Side-chain replacements in a nanobody against 3-hydroxyacyl-ACP dehydratase

The target was 3-hydroxyacyl-ACP dehydratase from Flavobacteriales.

Target sequence: MKNSRSFYQSRGITKTESGIEAELLFDAGHDLYRGHFPNNPITPGVCLIQSLNDLIEGEYQGKQIAEIRKCKFTAIHNPNEVPVVTAKLKVVELEYGIRVSGDVSDSNQTFLKYQATFK

Starting nanobody, numbered sequentially along the chain: QVQLVESGGGLVQAGGSLRLSCAASGRLFGLATMGWFRQAPGKERESVAAIISVKRSTHYADSVKGRFTISRDNSKNTVYLQMNSLKPEDTAVYYCAAGLGLNWDDEGEYQYWGQGTQVTVSS

Computed backbone of the complex, before any changes:
Amino acid sequence: MKNSRSFYQSRGITKTESGIEAELLFDAGHDLYRGHFPNNPITPGVCLIQSLNDLIEGEYQGKQIAEIRKCKFTAIHNPNEVPVVTAKLKVVELEYGIRVSGDVSDSNQTFLKYQATFK
Amino acid sequence: QVQLVESGGGLVQAGGSLRLSCAASGRLFGLATMGWFRQAPGKERESVAAIISVKRSTHYADSVKGRFTISRDNSKNTVYLQMNSLKPEDTAVYYCAAGLGLNWDDEGEYQYWGQGTQVTVSS
Repeated sequence: MKNSRSFYQSRGITKTESGIEAELLFDAGHDLYRGHFPNNPITPGVCLIQSLNDLIEGEYQGKQIAEIRKCKFTAIHNPNEVPVVTAKLKVVELEYGIRVSGDVSDSNQTFLKYQATFK
Repeated sequence: QVQLVESGGGLVQAGGSLRLSCAASGRLFGLATMGWFRQAPGKERESVAAIISVKRSTHYADSVKGRFTISRDNSKNTVYLQMNSLKPEDTAVYYCAAGLGLNWDDEGEYQYWGQGTQVTVSS
């Protein structure tokens, strides 16, 4: 496993006909947070996006991220305050790939709205 | 600790080409946005090009579109800037940068910077 992906774990992956739900557990003690930012850990946007890319590629074998069509950050994610978030993704299969849309949220707020294609 | 080292600068005649390299050491990870910036004498540093890995996208300043190409070799942990059809106004110190943000042209989004490599284009 790459060191850059040790910053989170996924669990409780539920795959349905319409998509995927999973919990994402972010490690506030991970070294990436020392530089982002001292005493104020903020999950980088690239890390949130990568956690969703990884989730899809792990559950839809043979598909790789092709394009992020939307990535809107609607709240700051602090892993000390919110160590667990839910990814809720709708997946539509296409002839040559899949289209994915959804969000990363907790019970109070949405952190990321996401649309991507995988081939 | 991440270190970035640029190379490939030099003196070239207008219309010529150069390829800049940026070798990354340390645990930069495949997640980082990698960018090239340049600073001409007496001017502010400006964005040139970037790769946003998580989006699999490349971006270019209008002044270099069609002439410059950014690319990445993950096996060598190296980013390249192929510069074609060079003009005297491309003369600058070119910097490689890495960060965890998604705003490709905002130098504040880049936490790690190289020392720079001089590119001089003579007429």

All structures and binding effects described here were computed rather than measured.

The first variant, F29K+L102Y, seemed to hurt predicted binding badly. It could not be placed reliably on the target. Binder Phe29 in CDR1 had made no lasting contact, but Leu102 in CDR3 had rested against target Val46, Ile49 and Phe73, a hydrophobic patch that may not have suited a bulky, polar-tipped ring.

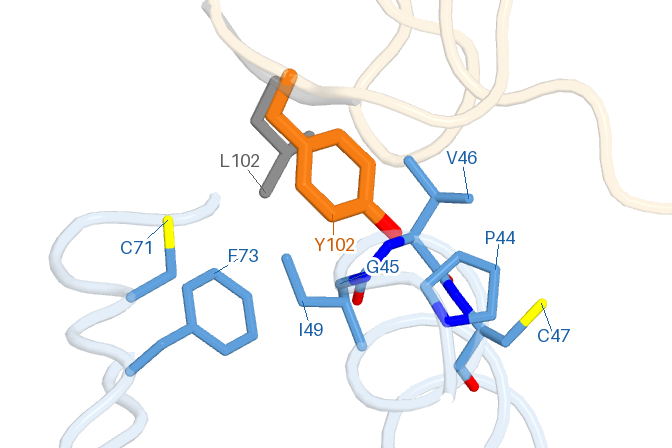
L102Y laid onto the earlier pose near target Val46, Ile49 and Phe73, with the old side chain gray, the new one orange and target residues blue. Dashes in these pictures mark polar contacts in a single prediction; the text follows the consensus of the predictions, so the two can differ.

F29Y+L31I+T33R+V54L was expected to come out far behind the starting design. No dependable pose emerged. Binder Leu31 had touched target Ser4, Phe7 and Gln50, while Val54 in CDR2 had met Val46, Ile49 and Gln50 and hydrogen-bonded to Asn53 through its backbone. With four replacements, none could be singled out.

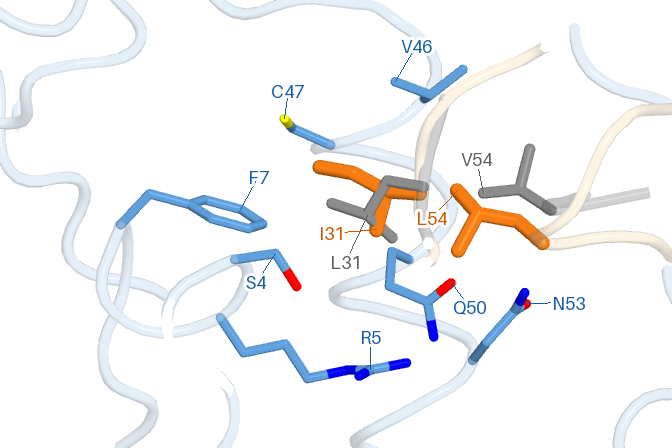
L31I and V54L laid onto the earlier pose near target Phe7, Val46, Gln50 and Asn53.

V54I+K55L in the binder greatly weakened predicted binding. Its placement was uncertain. Binder Lys55 had lain against target Ile68 and Cys71, neighbors that leucine might also suit, so crowding at position 54 was one possible cause.

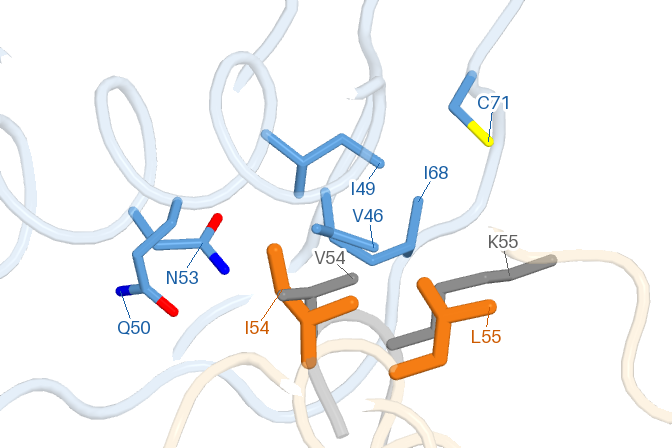
V54I and K55L near target Val46, Ile49, Ile68 and Cys71.

K55V+L100F+L102I+E107P seemed to help predicted binding greatly, and became the working design. Binder Phe100 kept leucine's contacts with target Pro44 and Val46, reached His36, and added a hydrogen bond between its backbone and that of Val46. Ile102 kept target Ile49 but traded Val46 and Phe73 for Ile68 and Cys71. Val55 retained Ile68, and position 107 remained without steady contact. Elsewhere, binder Arg56 left target Ile65 and formed a salt bridge with Glu57. A closer hydrophobic fit in CDR3 was a plausible explanation, though no replacement was isolated.

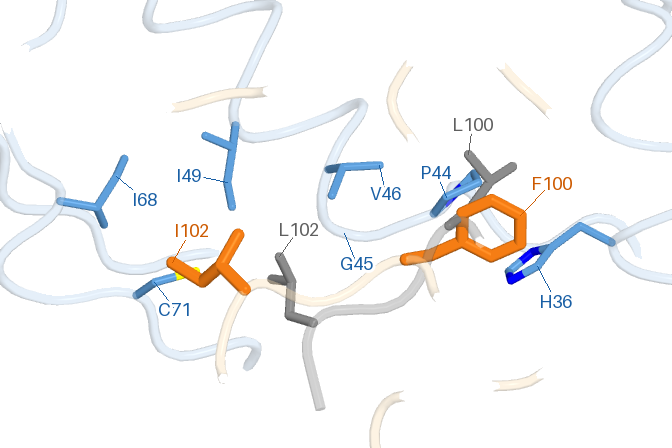
L100F and L102I near target His36, Pro44, Val46, Ile49, Ile68 and Cys71.

V55L+I102L was expected to fall behind the working design. Binder Leu55 still touched target Ile68, but Leu102 withdrew from Ile68 and Cys71 toward Val46, and binder Phe100 lost its backbone hydrogen bond. Leucine and isoleucine differ only in where they branch, so shape apparently mattered as well as hydrophobicity.

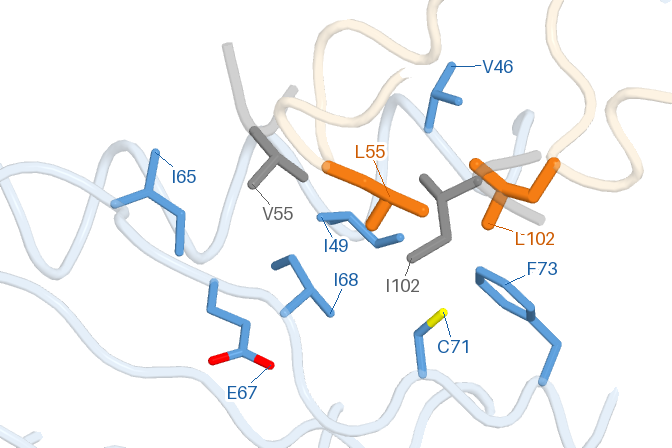
I102L and V55L near target Val46, Ile49, Ile68 and Cys71.

R27W+I102Y weakened modelled binding sharply. The pose shifted, and binder Trp27 in CDR1 spread over target His30, Asp31 and Leu32, where arginine had only grazed Asp31. Tyr102, like leucine before it, missed target Ile68 and Cys71, and the Phe100 backbone bond vanished again. The added surface at position 27 apparently could not compensate.

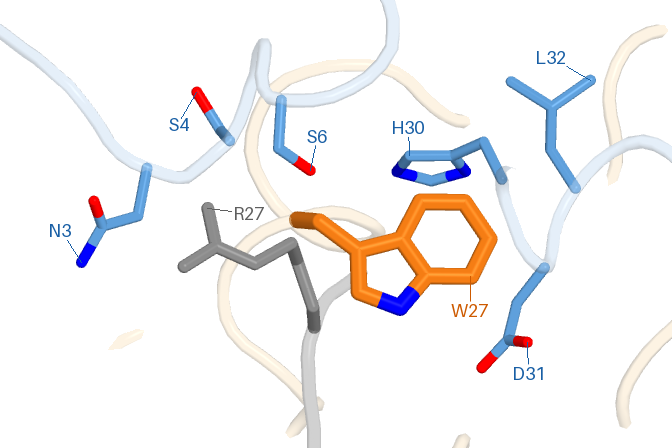
R27W near target His30, Asp31 and Leu32, with the old binder laid onto the new pose.

V55Y+R56K+F100M+I102A appeared very harmful to predicted binding. It yielded no trustworthy arrangement. Methionine removed the binder's ring beside target His36 and Pro44, and alanine was probably too short to span Ile49, Ile68 and Cys71, although the CDR2 replacements may also have contributed.

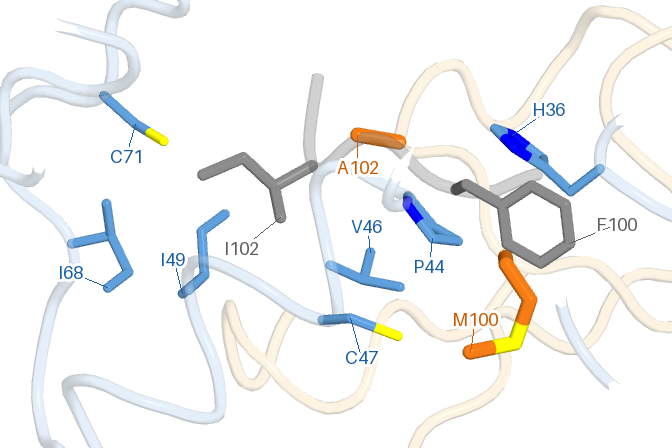
F100M and I102A near target His36, Pro44, Ile49 and Ile68.

L31I+V54I was predicted to finish far behind the working design. Its position on the target was unresolved. Both original residues had touched target Val46, with Leu31 also reaching Ser4, Phe7, Cys47 and Gln50. The chemistry hardly changed, which suggested little tolerance for a new shape at one or both sites.

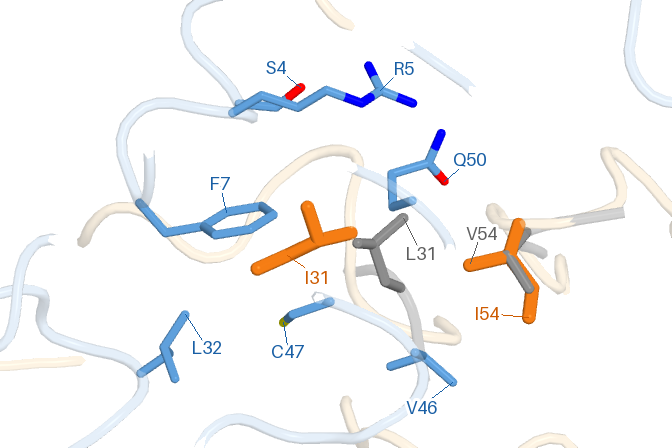
V54I and L31I near target Phe7, Val46, Cys47 and Gln50.

V54A+I102F greatly reduced predicted binding. No reliable complex was obtained. Both replaced residues had touched target Ile49, so alanine may have left a gap there while the rigid phenylalanine crowded it.

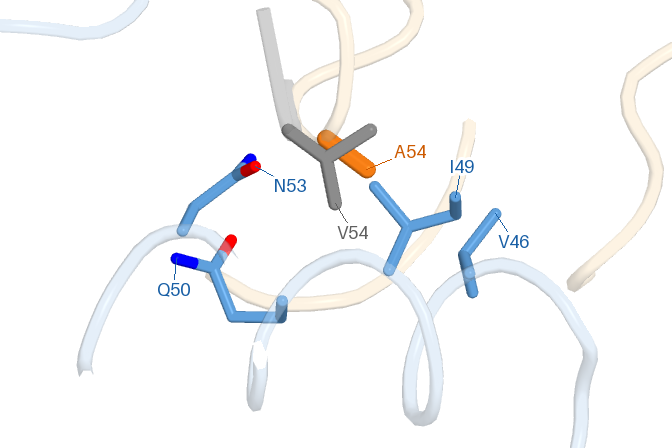
V54A near target Val46, Ile49, Gln50 and Asn53.

V54A+F100V seemed to damage predicted binding severely. The pose was again uncertain. Both side chains shrank, probably giving up hydrophobic cover around target Val46 and the reach from binder position 100 to His36.

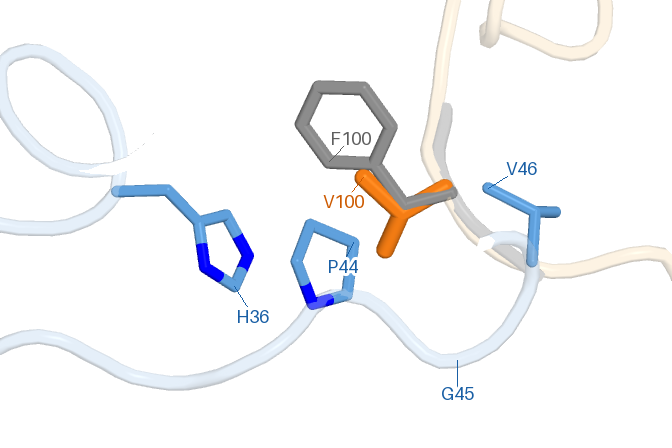
F100V laid onto the earlier pose near target His36, Pro44 and Val46.

L31E+V54S+G101T+I102L was expected to trail the working design by a wide margin. It found no convincing placement. The replacements brought a charge and hydroxyl groups to binder positions around target Val46, and burying polar groups without partners is generally costly.

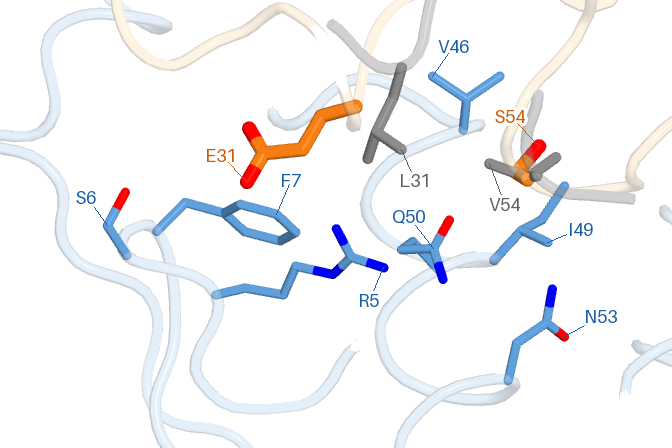
L31E and V54S near target Phe7, Val46, Ile49 and Gln50.

L31F+V54Y+R56K+F100M substantially weakened computed binding. No pose could be trusted. Rings at binder positions 31 and 54 may have overfilled the space around target Val46 and Gln50, and the ring at position 100 was lost as well.

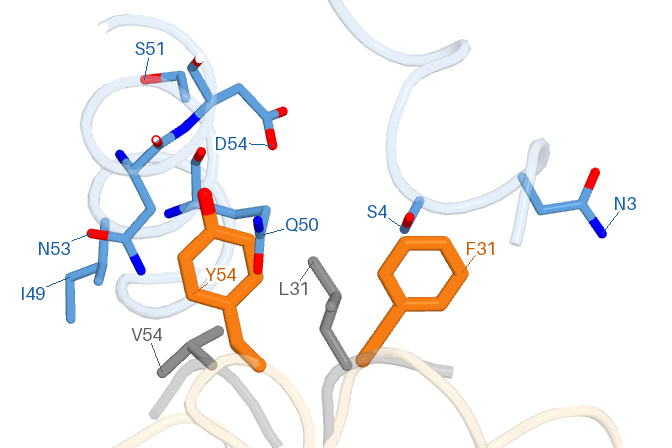
L31F and V54Y laid onto the earlier pose near target Ser4, Ile49, Gln50 and Asn53.

F100Y+G101Y seemed to help predicted binding, and was carried forward as the working design. Binder Tyr100 kept phenylalanine's contacts and added a backbone-to-backbone hydrogen bond with target Gly45. Gly101 had merely brushed target Val46, whereas Tyr101 lay against Gly45 and Phe73. Glycine has no side chain, so target Gly45 plausibly left room for a flat ring. Binder Phe29 also gained target Val46, while Leu31 lost Cys47.

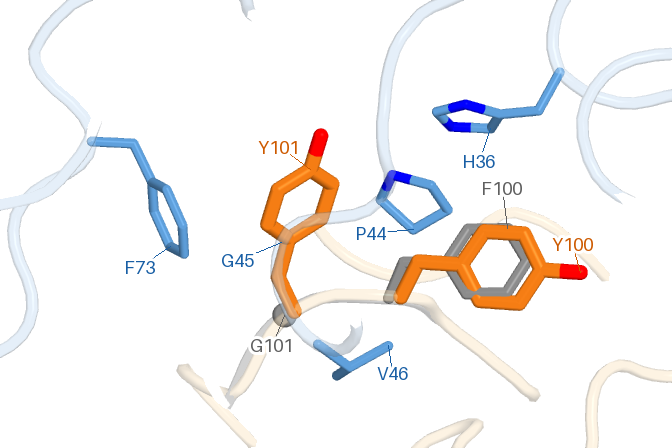
F100Y and G101Y near target His36, Pro44, Gly45, Val46 and Phe73.

Y100G+E109D was predicted to land far behind the working design. Its binding geometry was unresolved. Binder Glu109 had made no persistent contact, so the likelier cause was stripping away the ring that covered target His36, Pro44 and Val46. Glycine can still make backbone hydrogen bonds, but its flexibility may have made them harder to hold.

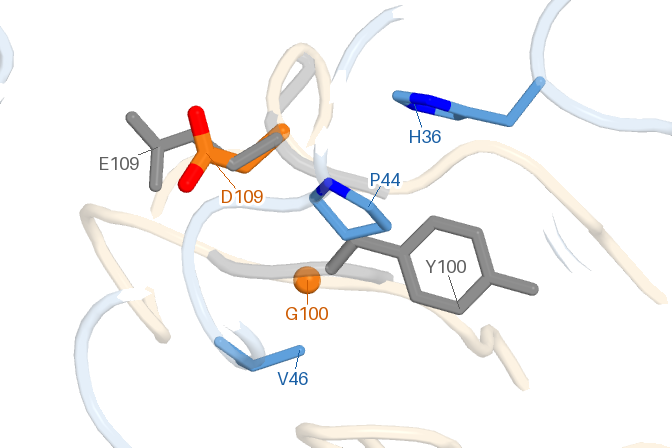
Y100G and E109D laid onto the earlier pose, with target His36, Pro44 and Val46.

R27N+V54L in the binder weakened predicted binding greatly. Neutral Asn27 could not keep the salt bridge that Arg27 had by then formed with target Asp31. Leu54 retained valine's hydrophobic contacts but lost the backbone bond to target Asn53. The pose moved, and binder Phe29 came away from target Phe7, Val46 and Cys47, so the longer leucine may have displaced the nanobody.

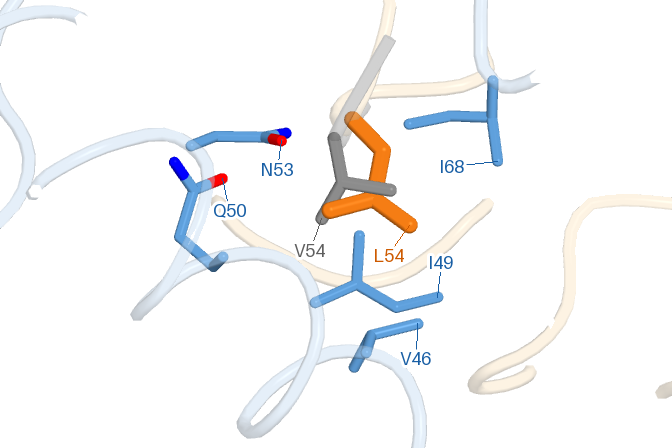
V54L near target Val46, Ile49, Gln50 and Asn53.

L31Y+R56H seemed to hurt predicted binding. Binder Tyr31 kept target Val46 and Gln50 and added Arg5 and Phe7, but binder Phe29 lost Val46 and Val54 lost Gln50. His56 gave up the salt bridge with target Glu57 and only skimmed Ile65. The larger ring at position 31 may have gained contacts at its neighbors' expense.

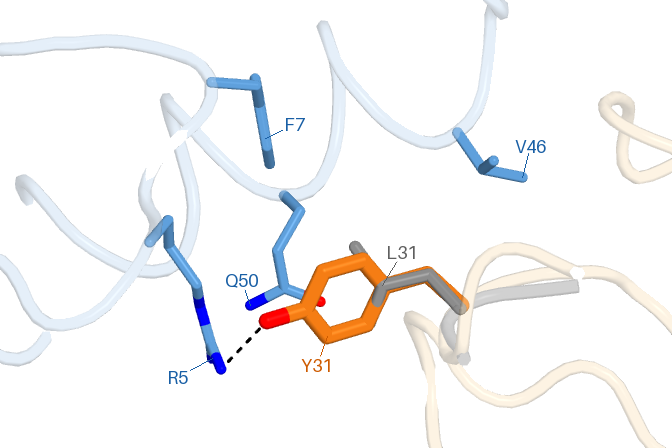
L31Y near target Arg5, Phe7, Val46 and Gln50.

F29L+R56Y was expected to come out ahead of the working design, and replaced it. Binder Leu29 kept target Leu32 and exchanged Phe7, Val46 and Cys47 for Pro44, while Leu31 regained Cys47. Tyr56 lost the Glu57 salt bridge, as histidine had, but settled against target Gln64 and Ile65. The bridge therefore looked dispensable, perhaps because a broad ring could bury surface instead, though the two replacements were not separated.

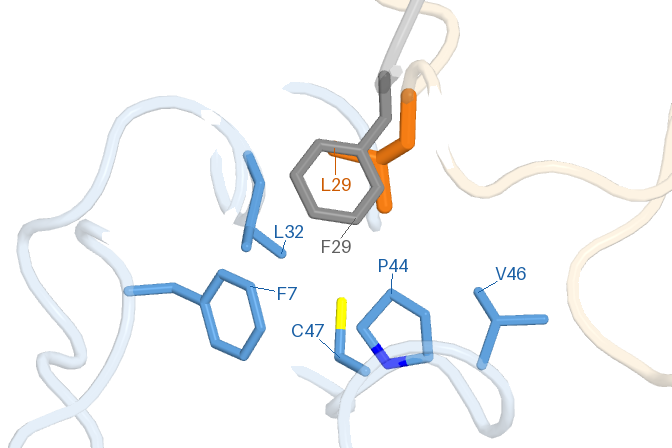
F29L near target Phe7, Leu32, Pro44, Val46 and Cys47.

That variant was the best overall, with a confidently modelled interface and predicted binding far better than at the start. It carried F29L+K55V+R56Y+L100Y+G101Y+L102I+E107P.

Final nanobody: QVQLVESGGGLVQAGGSLRLSCAASGRLLGLATMGWFRQAPGKERESVAAIISVVYSTHYADSVKGRFTISRDNSKNTVYLQMNSLKPEDTAVYYCAAGYYINWDDPGEYQYWGQGTQVTVSS

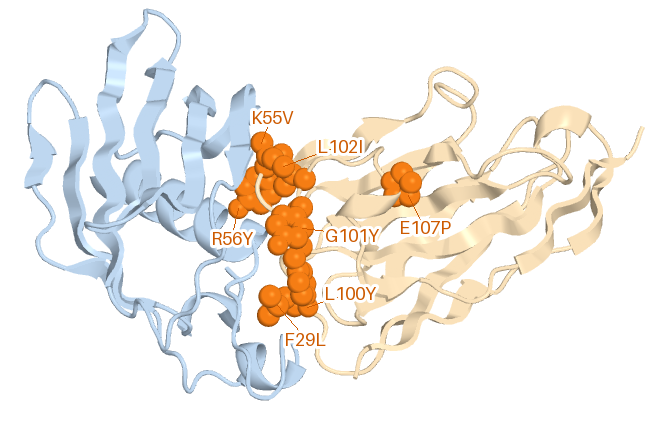
The whole final complex, with the target pale blue, the binder pale orange and side chains that differ from the start as orange spheres.

For this target, the predictions favored close-fitting hydrophobic side chains around its Val46 and Ile49. In CDR3, that meant an aromatic residue at binder position 100, covering target His36 and Pro44 and bonding through its backbone to Gly45 and Val46. It also meant tyrosine at 101 against target Gly45 and Phe73, and isoleucine at 102 reaching Ile49, Ile68 and Cys71.

In CDR2, the favored combination was Val54 with its backbone bond to target Asn53, Val55 beside Ile68, and Tyr56 against Gln64 and Ile65. In CDR1, it was Arg27 paired with target Asp31, Leu29 against Leu32 and Pro44, and Leu31 among Phe7, Val46, Cys47 and Gln50. Binder Pro107 had no evident role at the interface.

The predictions argued against small or flexible residues at binder position 100, against moving away from isoleucine at 102, and against replacing Leu31 or Val54, even conservatively. Every variant combined several replacements, so these preferences remain inferences from the overall pattern.